Engineer: What surface of the target, Tail protein E, does this nanobody cover?

The target sequence is: MKKVTLKQGILRGEKRITEIEVRKPLTKQLRGTNLTSLMQLSVDEWCIVLPRITTPKLDKADFATMSAADLLKLSGKALDLMSEDFDEADEEDSEEQGKGEILA

The starting nanobody is: QVQLQESGGGLVQAGGSLRLSCAASGTLRNVYYRGWYRQAPGKEREFVAAIFSSGGTLYADSVKGRFTISRDNAKNTVYLQMNSLKPEDTAVYYCAVLERDDEDGGPVSYWGQGTQVTVSS

Predicted starting complex, target first:
């Protein structure tokens, strides 16, 4: 779970909210979405997923007035969190020492 | 600017294997992932596989268990090992990098020029 600081923020009543907590999306939260579109940070697809993984919970009214930059901050963070649960790739070493020895 | 160069495509019989490479020129910064997309004639480009900066991997359902993505950070290169190839895998394969744009928080995408993979029956 990570906080995202929005530049514009969202309005809830008279209060402007600029900090949104984003959770790791699990398979359940991705249902009904197109993976190709999600991997390219599609606005429409991430507007389906983000309500399932945010606190406060985002809704239609929030997205209708949200800046594109704020939406991309949220979806990009969610994509980063999603990657933390994936199986790690095999690393290939091209040199005995140096940068080829990263995260095992 | 980052430029991506694919190699390793070609013609192979069904059941065969190919290994694609994607070398990046320049410095990659704030990468969400590096990966592969493909486009068959008359179809939309589709996601195939990605390796995230964390090392985590993700595959499209159609290739799970047959394709393996890997990386060599010293060579700034990502690989796609494609096994048990089917005619349905015939497509132009594009290397892709999704970077964050730190100025306004928007992402930036880079695409290779593509390499043809043809799987004959």
């Amino acid at each position: 779970m990570k906080k995202v600081t929005l530049k514009q923020g969202i309005l809830r009543g008279e209060k402007r909210i600029t900090e949104i907590e984003v959770r790791k999306p699990l398979t359940k939260q991705l249902r009904g979405t197109n993976l190709t579109s999600l991997m390219q940070l599609s606005v429409d697809e991430w507007c389906i997923v983000l309500p399932r993984i945010t606190t406060p919970k985002l809704d239609k009214a929030d997205f209708a007035t949200m800046s594109a930059a704020d939406l991309l901050k949220l979806s990009g963070k969610a994509l980063d969190l999603m990657s933390e649960d994936f199986d790690e790739a095999d690393e290939e070493d091209s040199e005995e020492q140096g940068k080829g020895e990263i995260l095992a | 600017q980052v430029q991506l160069q694919e190699s390793g495509g070609g013609l192979v019989q069904a059941g065969g294997s190919l290994r694609l490479s994607c070398a990046a020129s320049g410095t990659l910064r704030n990468v969400y992932y590096r990966g592969w997309y493909r486009q068959a004639p008359g179809k939309e480009r589709e996601f195939v596989a990605a390796i995230f900066s964390s090392g985590g991997t993700l595959y499209a359902d159609s290739v799970k268990g047959r394709f393996t993505i890997s990386r060599d950070n010293a060579k700034n290169t990502v690989y796609l090992q494609m096994n048990s190839l089917k005619p349905e895998d015939t497509a132009v394969y594009y290397c892709a990098v999704l970077e964050r744009d730190d100025e306004d928080g928007g992402p930036v995408s880079y695409w290779g020029q593509g390499t043809q993979v043809t799987v004959s029956s």

Analyst: It covers a largely hydrophobic patch formed by target L35 to L41 and the helix carrying L72 to D80, and reaches along an acidic stretch to E92. Every structure and change in binding here is computed, not measured. Numbering runs sequentially along each chain, without an antibody scheme.

Engineer: How does the nanobody edit P107V change binding?

Analyst: It boosts predicted binding and becomes the baseline, the design that edits build on. In CDR3, valine rests against target L41 and L72, as proline did. Its branched side chain may fit those leucines better, though the pose also shifts, and binder Y32, Y33 and G55 lose contacts with target D80, L79 and A89, respectively.

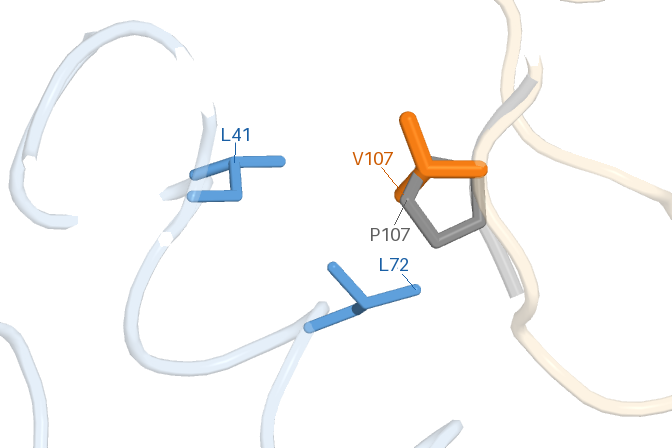
P107V beside target L41 and L72, with the old side chain gray, the new one orange and target residues blue. Here and below, any dashes link polar atoms that lie close in one sampled model; some don't hold up in repeat predictions, and the text doesn't count them.

Engineer: Would Y33R hurt the binder's grip?

Analyst: Yes, predicted binding weakens greatly. Binder Y33, in CDR1, lies against target M39 and hydrogen-bonds to its backbone. Arginine yields no reliable pose, so I can only infer that a flexible, charged chain suits this greasy spot poorly.

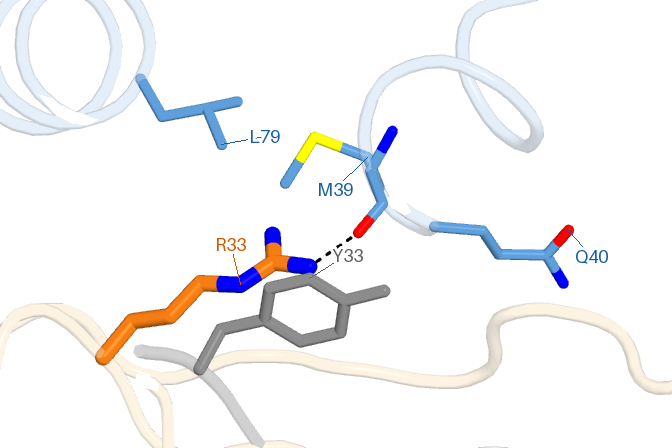
Y33R beside target M39, Q40 and L79.

Engineer: Is binding preserved with T57S?

Analyst: Yes, it is predicted to be essentially preserved. Binder T57, in CDR2, only grazes target S83 and F86. In a shifted pose, serine hydrogen-bonds to the target's D87 backbone and meets A89, while binder R19 gains a salt bridge to target E92. These extra contacts bring no clear benefit, so threonine stays.

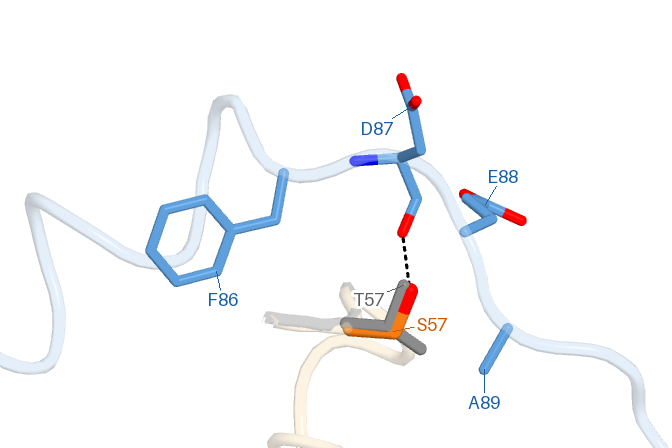
T57S beside target F86, D87, E88 and A89.

Engineer: Claim: Y33A binds better than the baseline. Agree or disagree?

Analyst: Disagree; it is expected to bind far worse. Alanine has neither the ring that covers target M39 nor the hydroxyl to reach its backbone. That loss is the likely cause, though this candidate's placement is uncertain.

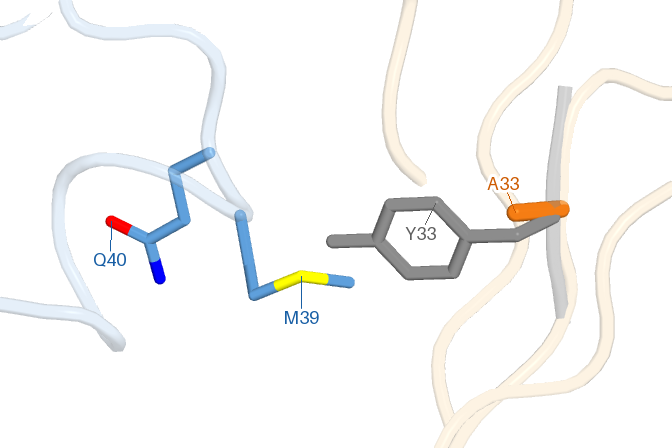
Y33A overlaid on the baseline pose, beside target M39 and Q40.

Engineer: True or false: Y33I+G56H binds less tightly than the baseline.

Analyst: True, far less tightly in the prediction, with no dependable pose. Isoleucine is hydrophobic but cannot reproduce tyrosine's hydrogen bond to target M39. Histidine adds bulk in CDR2, where glycine skims target S83. The effects can't be separated, although the other edits at binder position 33 suggest that losing tyrosine could be enough.

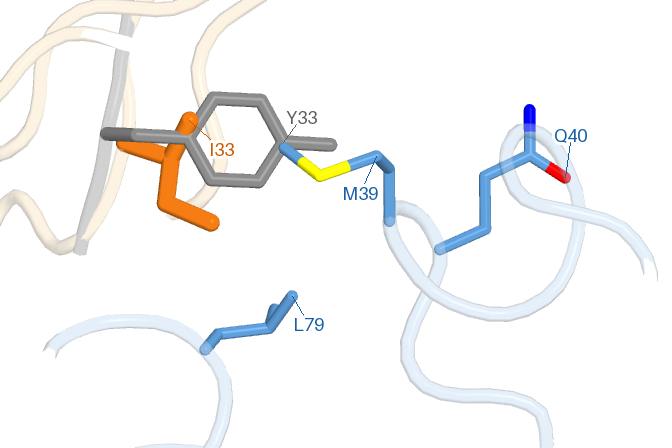
Y33I overlaid on the baseline pose, beside target M39, Q40 and L79.

Engineer: What does L98G do to binding?

Analyst: It sharply erodes predicted binding. Binder L98, in CDR3, sits against target L41. Glycine removes that hydrophobic side chain and may loosen the loop, but the modelled complex is too uncertain to show which matters.

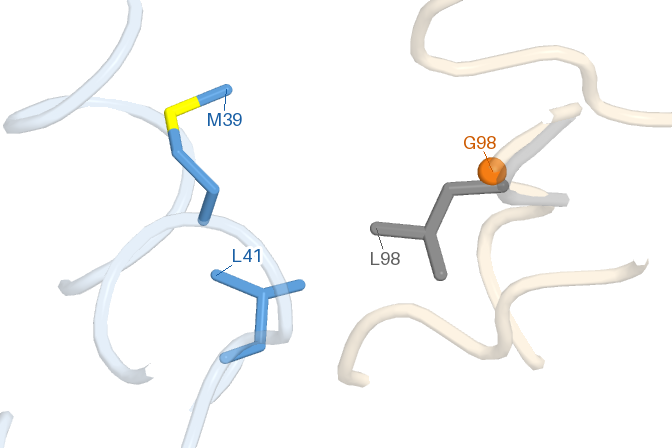
L98G overlaid on the baseline pose, beside target M39 and L41.

Engineer: Would Y32I weaken the grip?

Analyst: No, binding is predicted to hold steady. Binder Y32, in CDR1, contacts target L41 and G76 and hydrogen-bonds to the G76 backbone. Isoleucine merely brushes L41 in a shifted pose, so the contacts don't explain the tolerance. The baseline keeps tyrosine.

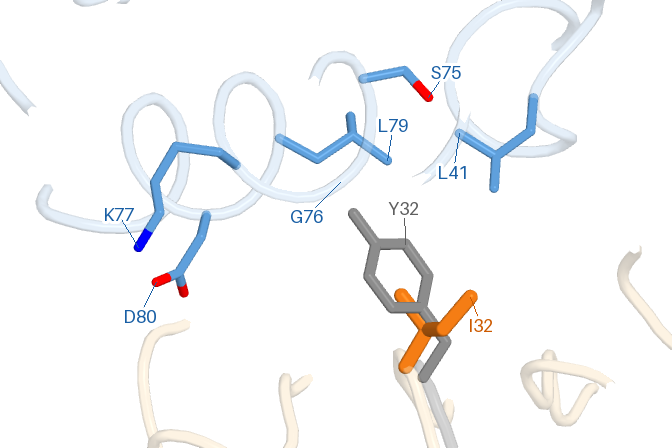
Y32I beside target L41, G76, L79 and D80.

Engineer: Does binding survive S53G?

Analyst: Yes, computed binding is about the same. Neither residue at this CDR2 position keeps a consistent contact with the target, which may be why the edit matters little even though the pose moves. It isn't carried forward.

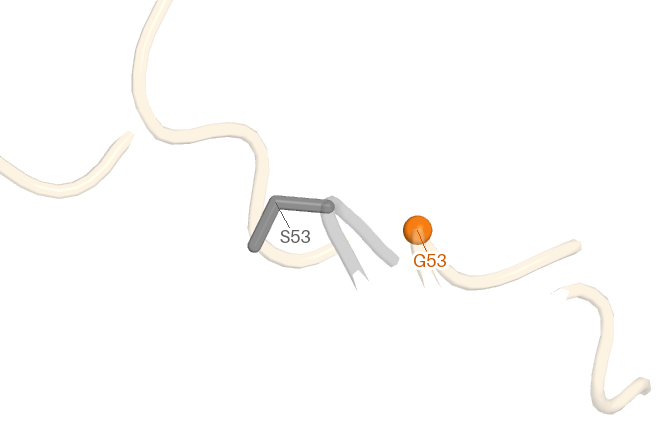
S53G, with no target residue close enough to draw.

Engineer: Suppose I claim G106Q improves on the baseline. Do you agree?

Analyst: I agree, it is predicted to bind better, and it joins P107V in the baseline. Like glycine, glutamine at this CDR3 position only grazes target L72, so the benefit is probably indirect. As the pose adjusts, binder Y32 gains packing and a hydrogen bond with target D80, and binder L98 moves from target L41 to Q40.

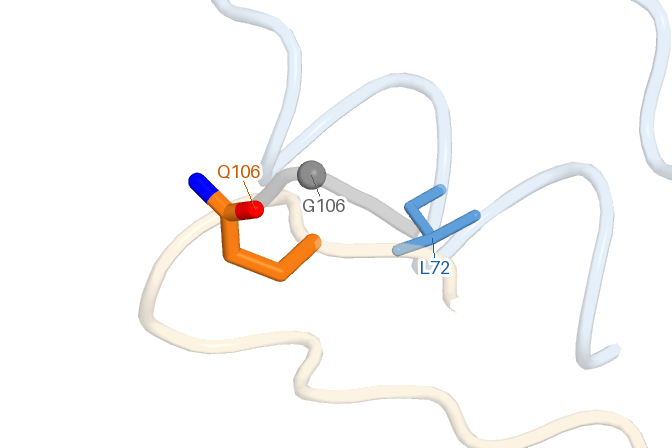
G106Q beside target L72.

Engineer: True or false: E103D loosens binding.

Analyst: False; predicted binding is roughly equal. Binder E103, in CDR3, forms salt bridges with target K7 and K73, whereas the shorter aspartate hardly reaches target K7 and A69. Those bridges may be worth little, as is common where water competes for the charges. Glutamate stays.

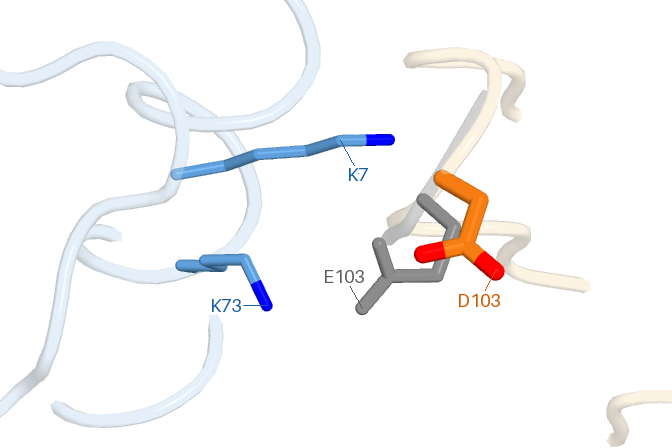
E103D beside target K7 and K73.

Engineer: How does T57S affect binding on the present baseline?

Analyst: Here it erodes predicted binding. Binder T57 now makes a backbone-to-backbone hydrogen bond with target E84, and serine again engages target D87 and A89 instead. The shifted pose adds packing on target L79, F86 and A89, but binder Y32 loses its hydrogen bonds to target G76 and D80, and binder L58 leaves target M82. A previously neutral edit may cost more because this baseline has more to lose.

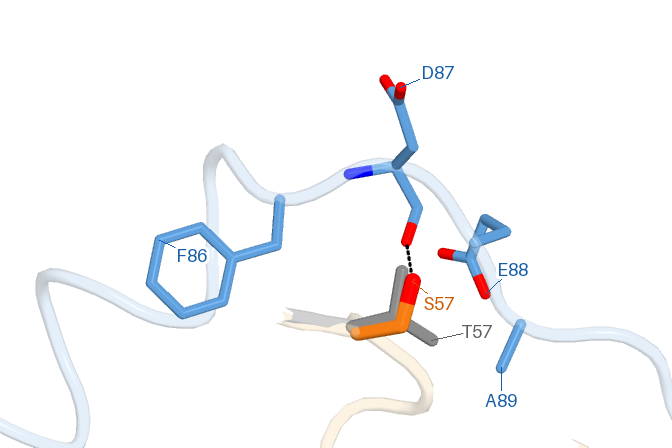
T57S with target F86 through A89, the old binder overlaid on the new pose.

Engineer: Would Y32T hurt binding?

Analyst: Yes, it is expected to weaken it. Threonine retains packing and a hydrogen bond with target D80 but gives up tyrosine's contacts with L41, G76 and L79. Binder R100 gains a salt bridge to target D80, while other CDR3 packing is lost. Since isoleucine was tolerated on the earlier baseline, either hydrophobic character matters here or tyrosine matters more in the present pose.

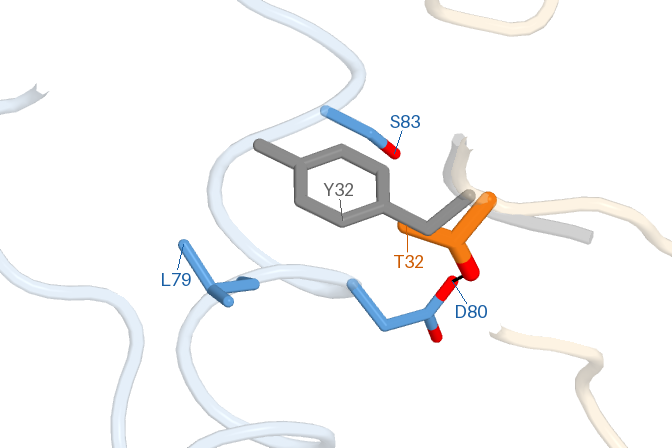
Y32T beside target L79, D80 and S83.

Engineer: Is binding maintained with R100H?

Analyst: No, predicted binding is reduced. Binder R100, in CDR3, lies against target L41 and L72, probably using the hydrocarbon part of its long side chain. Histidine makes no lasting contact, and the pose shifts so that binder Y32 loses target D80. The rigid, polar ring may be a poor match for those leucines.

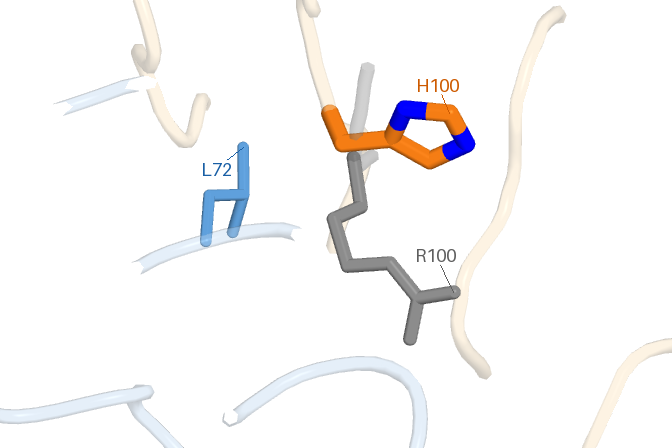
R100H beside target L72.

Engineer: Claim: the L98F candidate is a better binder. Agree or disagree?

Analyst: Disagree; it is modelled as about equal, so leucine stays. Phenylalanine meets target Q40 just as leucine does, while binder R100 loses contact with target L41. Taken with L98G, this suggests that the position needs hydrophobic bulk but gains nothing from exceeding leucine's size.

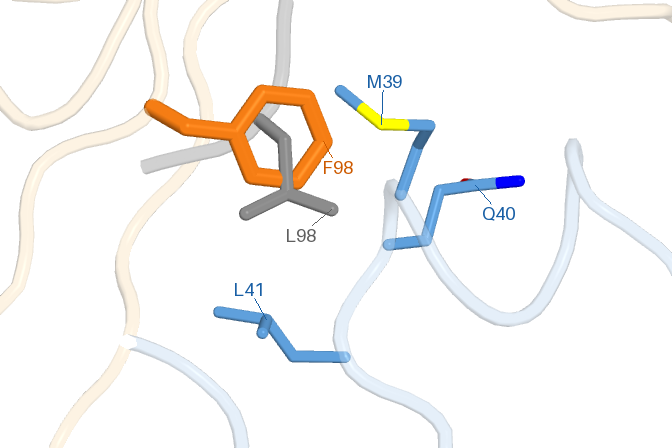
L98F beside target M39, Q40 and L41.

Engineer: True or false: D102L+Q106T binds less tightly than the baseline.

Analyst: False; it is predicted to bind more tightly, and both CDR3 edits enter the baseline. Binder D102 rests against target K73, and leucine extends that contact to L72. Threonine, like glutamine, only brushes target L72, and binder R100 loses target L41. Extra hydrophobic coverage by leucine is a plausible cause, but neither edit appears alone, so neither can take the credit.

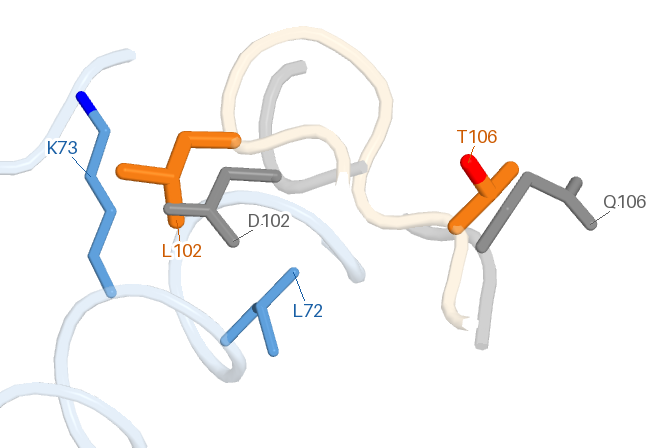
D102L+Q106T beside target L72 and K73.

Engineer: Briefly, how does L58S change binding?

Analyst: It erodes predicted binding severely. Binder L58, in CDR2, nestles among target M39, M82 and S83, bridging separate stretches of the target chain. Small, polar serine would probably leave the methionines poorly covered, though there is no trustworthy pose to confirm it.

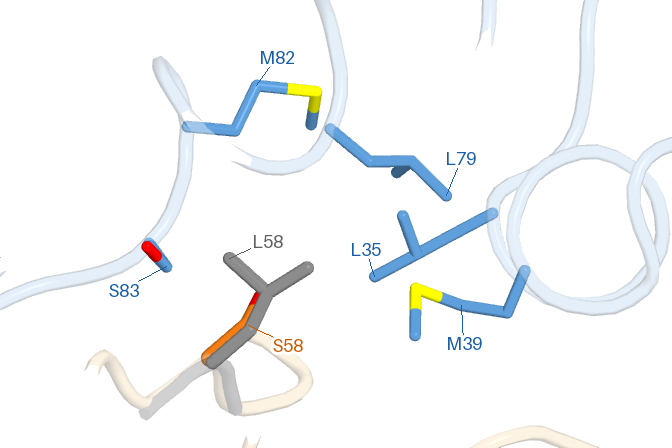
L58S overlaid on the baseline pose, beside target L35, M39, L79, M82 and S83.

Engineer: Would E99K+R100V hurt the grip?

Analyst: No, binding is expected to hold steady, and the pair isn't adopted. Binder position 99 has no regular target contact with either charge. R100 by now only skims target L72 and G76, and valine settles against L72. Unlike histidine, it supplies a hydrophobic contact, which may explain the tolerance, but the baseline differs and the paired edits could offset each other.

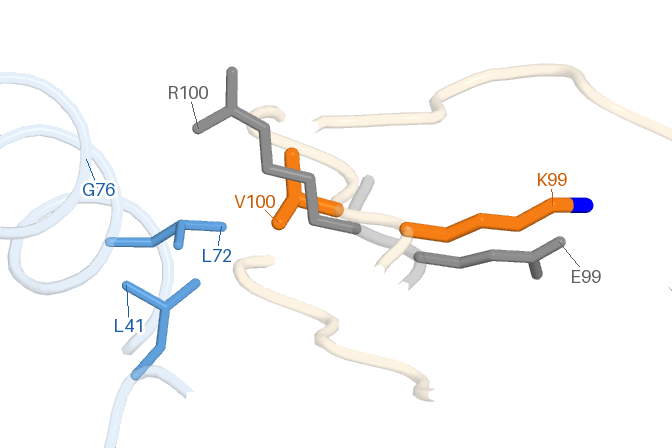
E99K+R100V beside target L41, L72 and G76.

Engineer: Which design comes out best overall?

Analyst: The one carrying D102L+G106T+P107V relative to the start. It is predicted to bind far better than the starting nanobody, with a confidently modelled interface.

Its sequence is: QVQLQESGGGLVQAGGSLRLSCAASGTLRNVYYRGWYRQAPGKEREFVAAIFSSGGTLYADSVKGRFTISRDNAKNTVYLQMNSLKPEDTAVYYCAVLERDLEDGTVVSYWGQGTQVTVSS

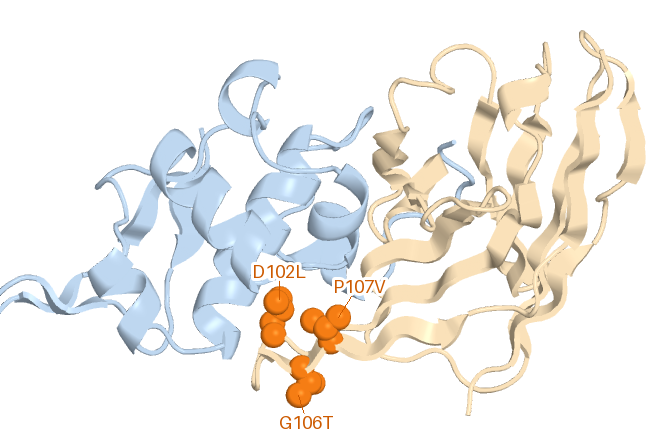
The whole final complex, with the target pale blue, the binder pale orange and the side chains changed by D102L+G106T+P107V as orange spheres.

Engineer: What does this target want from a binder?

Analyst: The predictions favor hydrophobic cover around target M39 to L41. That means tyrosine at binder position 33, offering a ring and a hydrogen bond to the target backbone, leucine at 58, and leucine or phenylalanine at 98. Binder Y32 links target L41 to the helix at G76 to D80, although isoleucine is tolerated in one setting. Framework Y37 and F47 cover the area around target T36, and binder F52 meets target L79 and S83, but no candidate tests them.

The predicted gains all come from CDR3 edits near target L72: valine at 107, glutamine at 106, and then leucine at 102 together with threonine at 106. Salt bridges to the target's lysines appear less important.

The predictions argue against replacing binder Y33, cutting L58 or L98 down to a tiny residue, or placing threonine at 32 or histidine at 100. They also favor keeping T57, since the contacts serine adds along the target's acidic stretch bring no gain and can come at the expense of the central patch.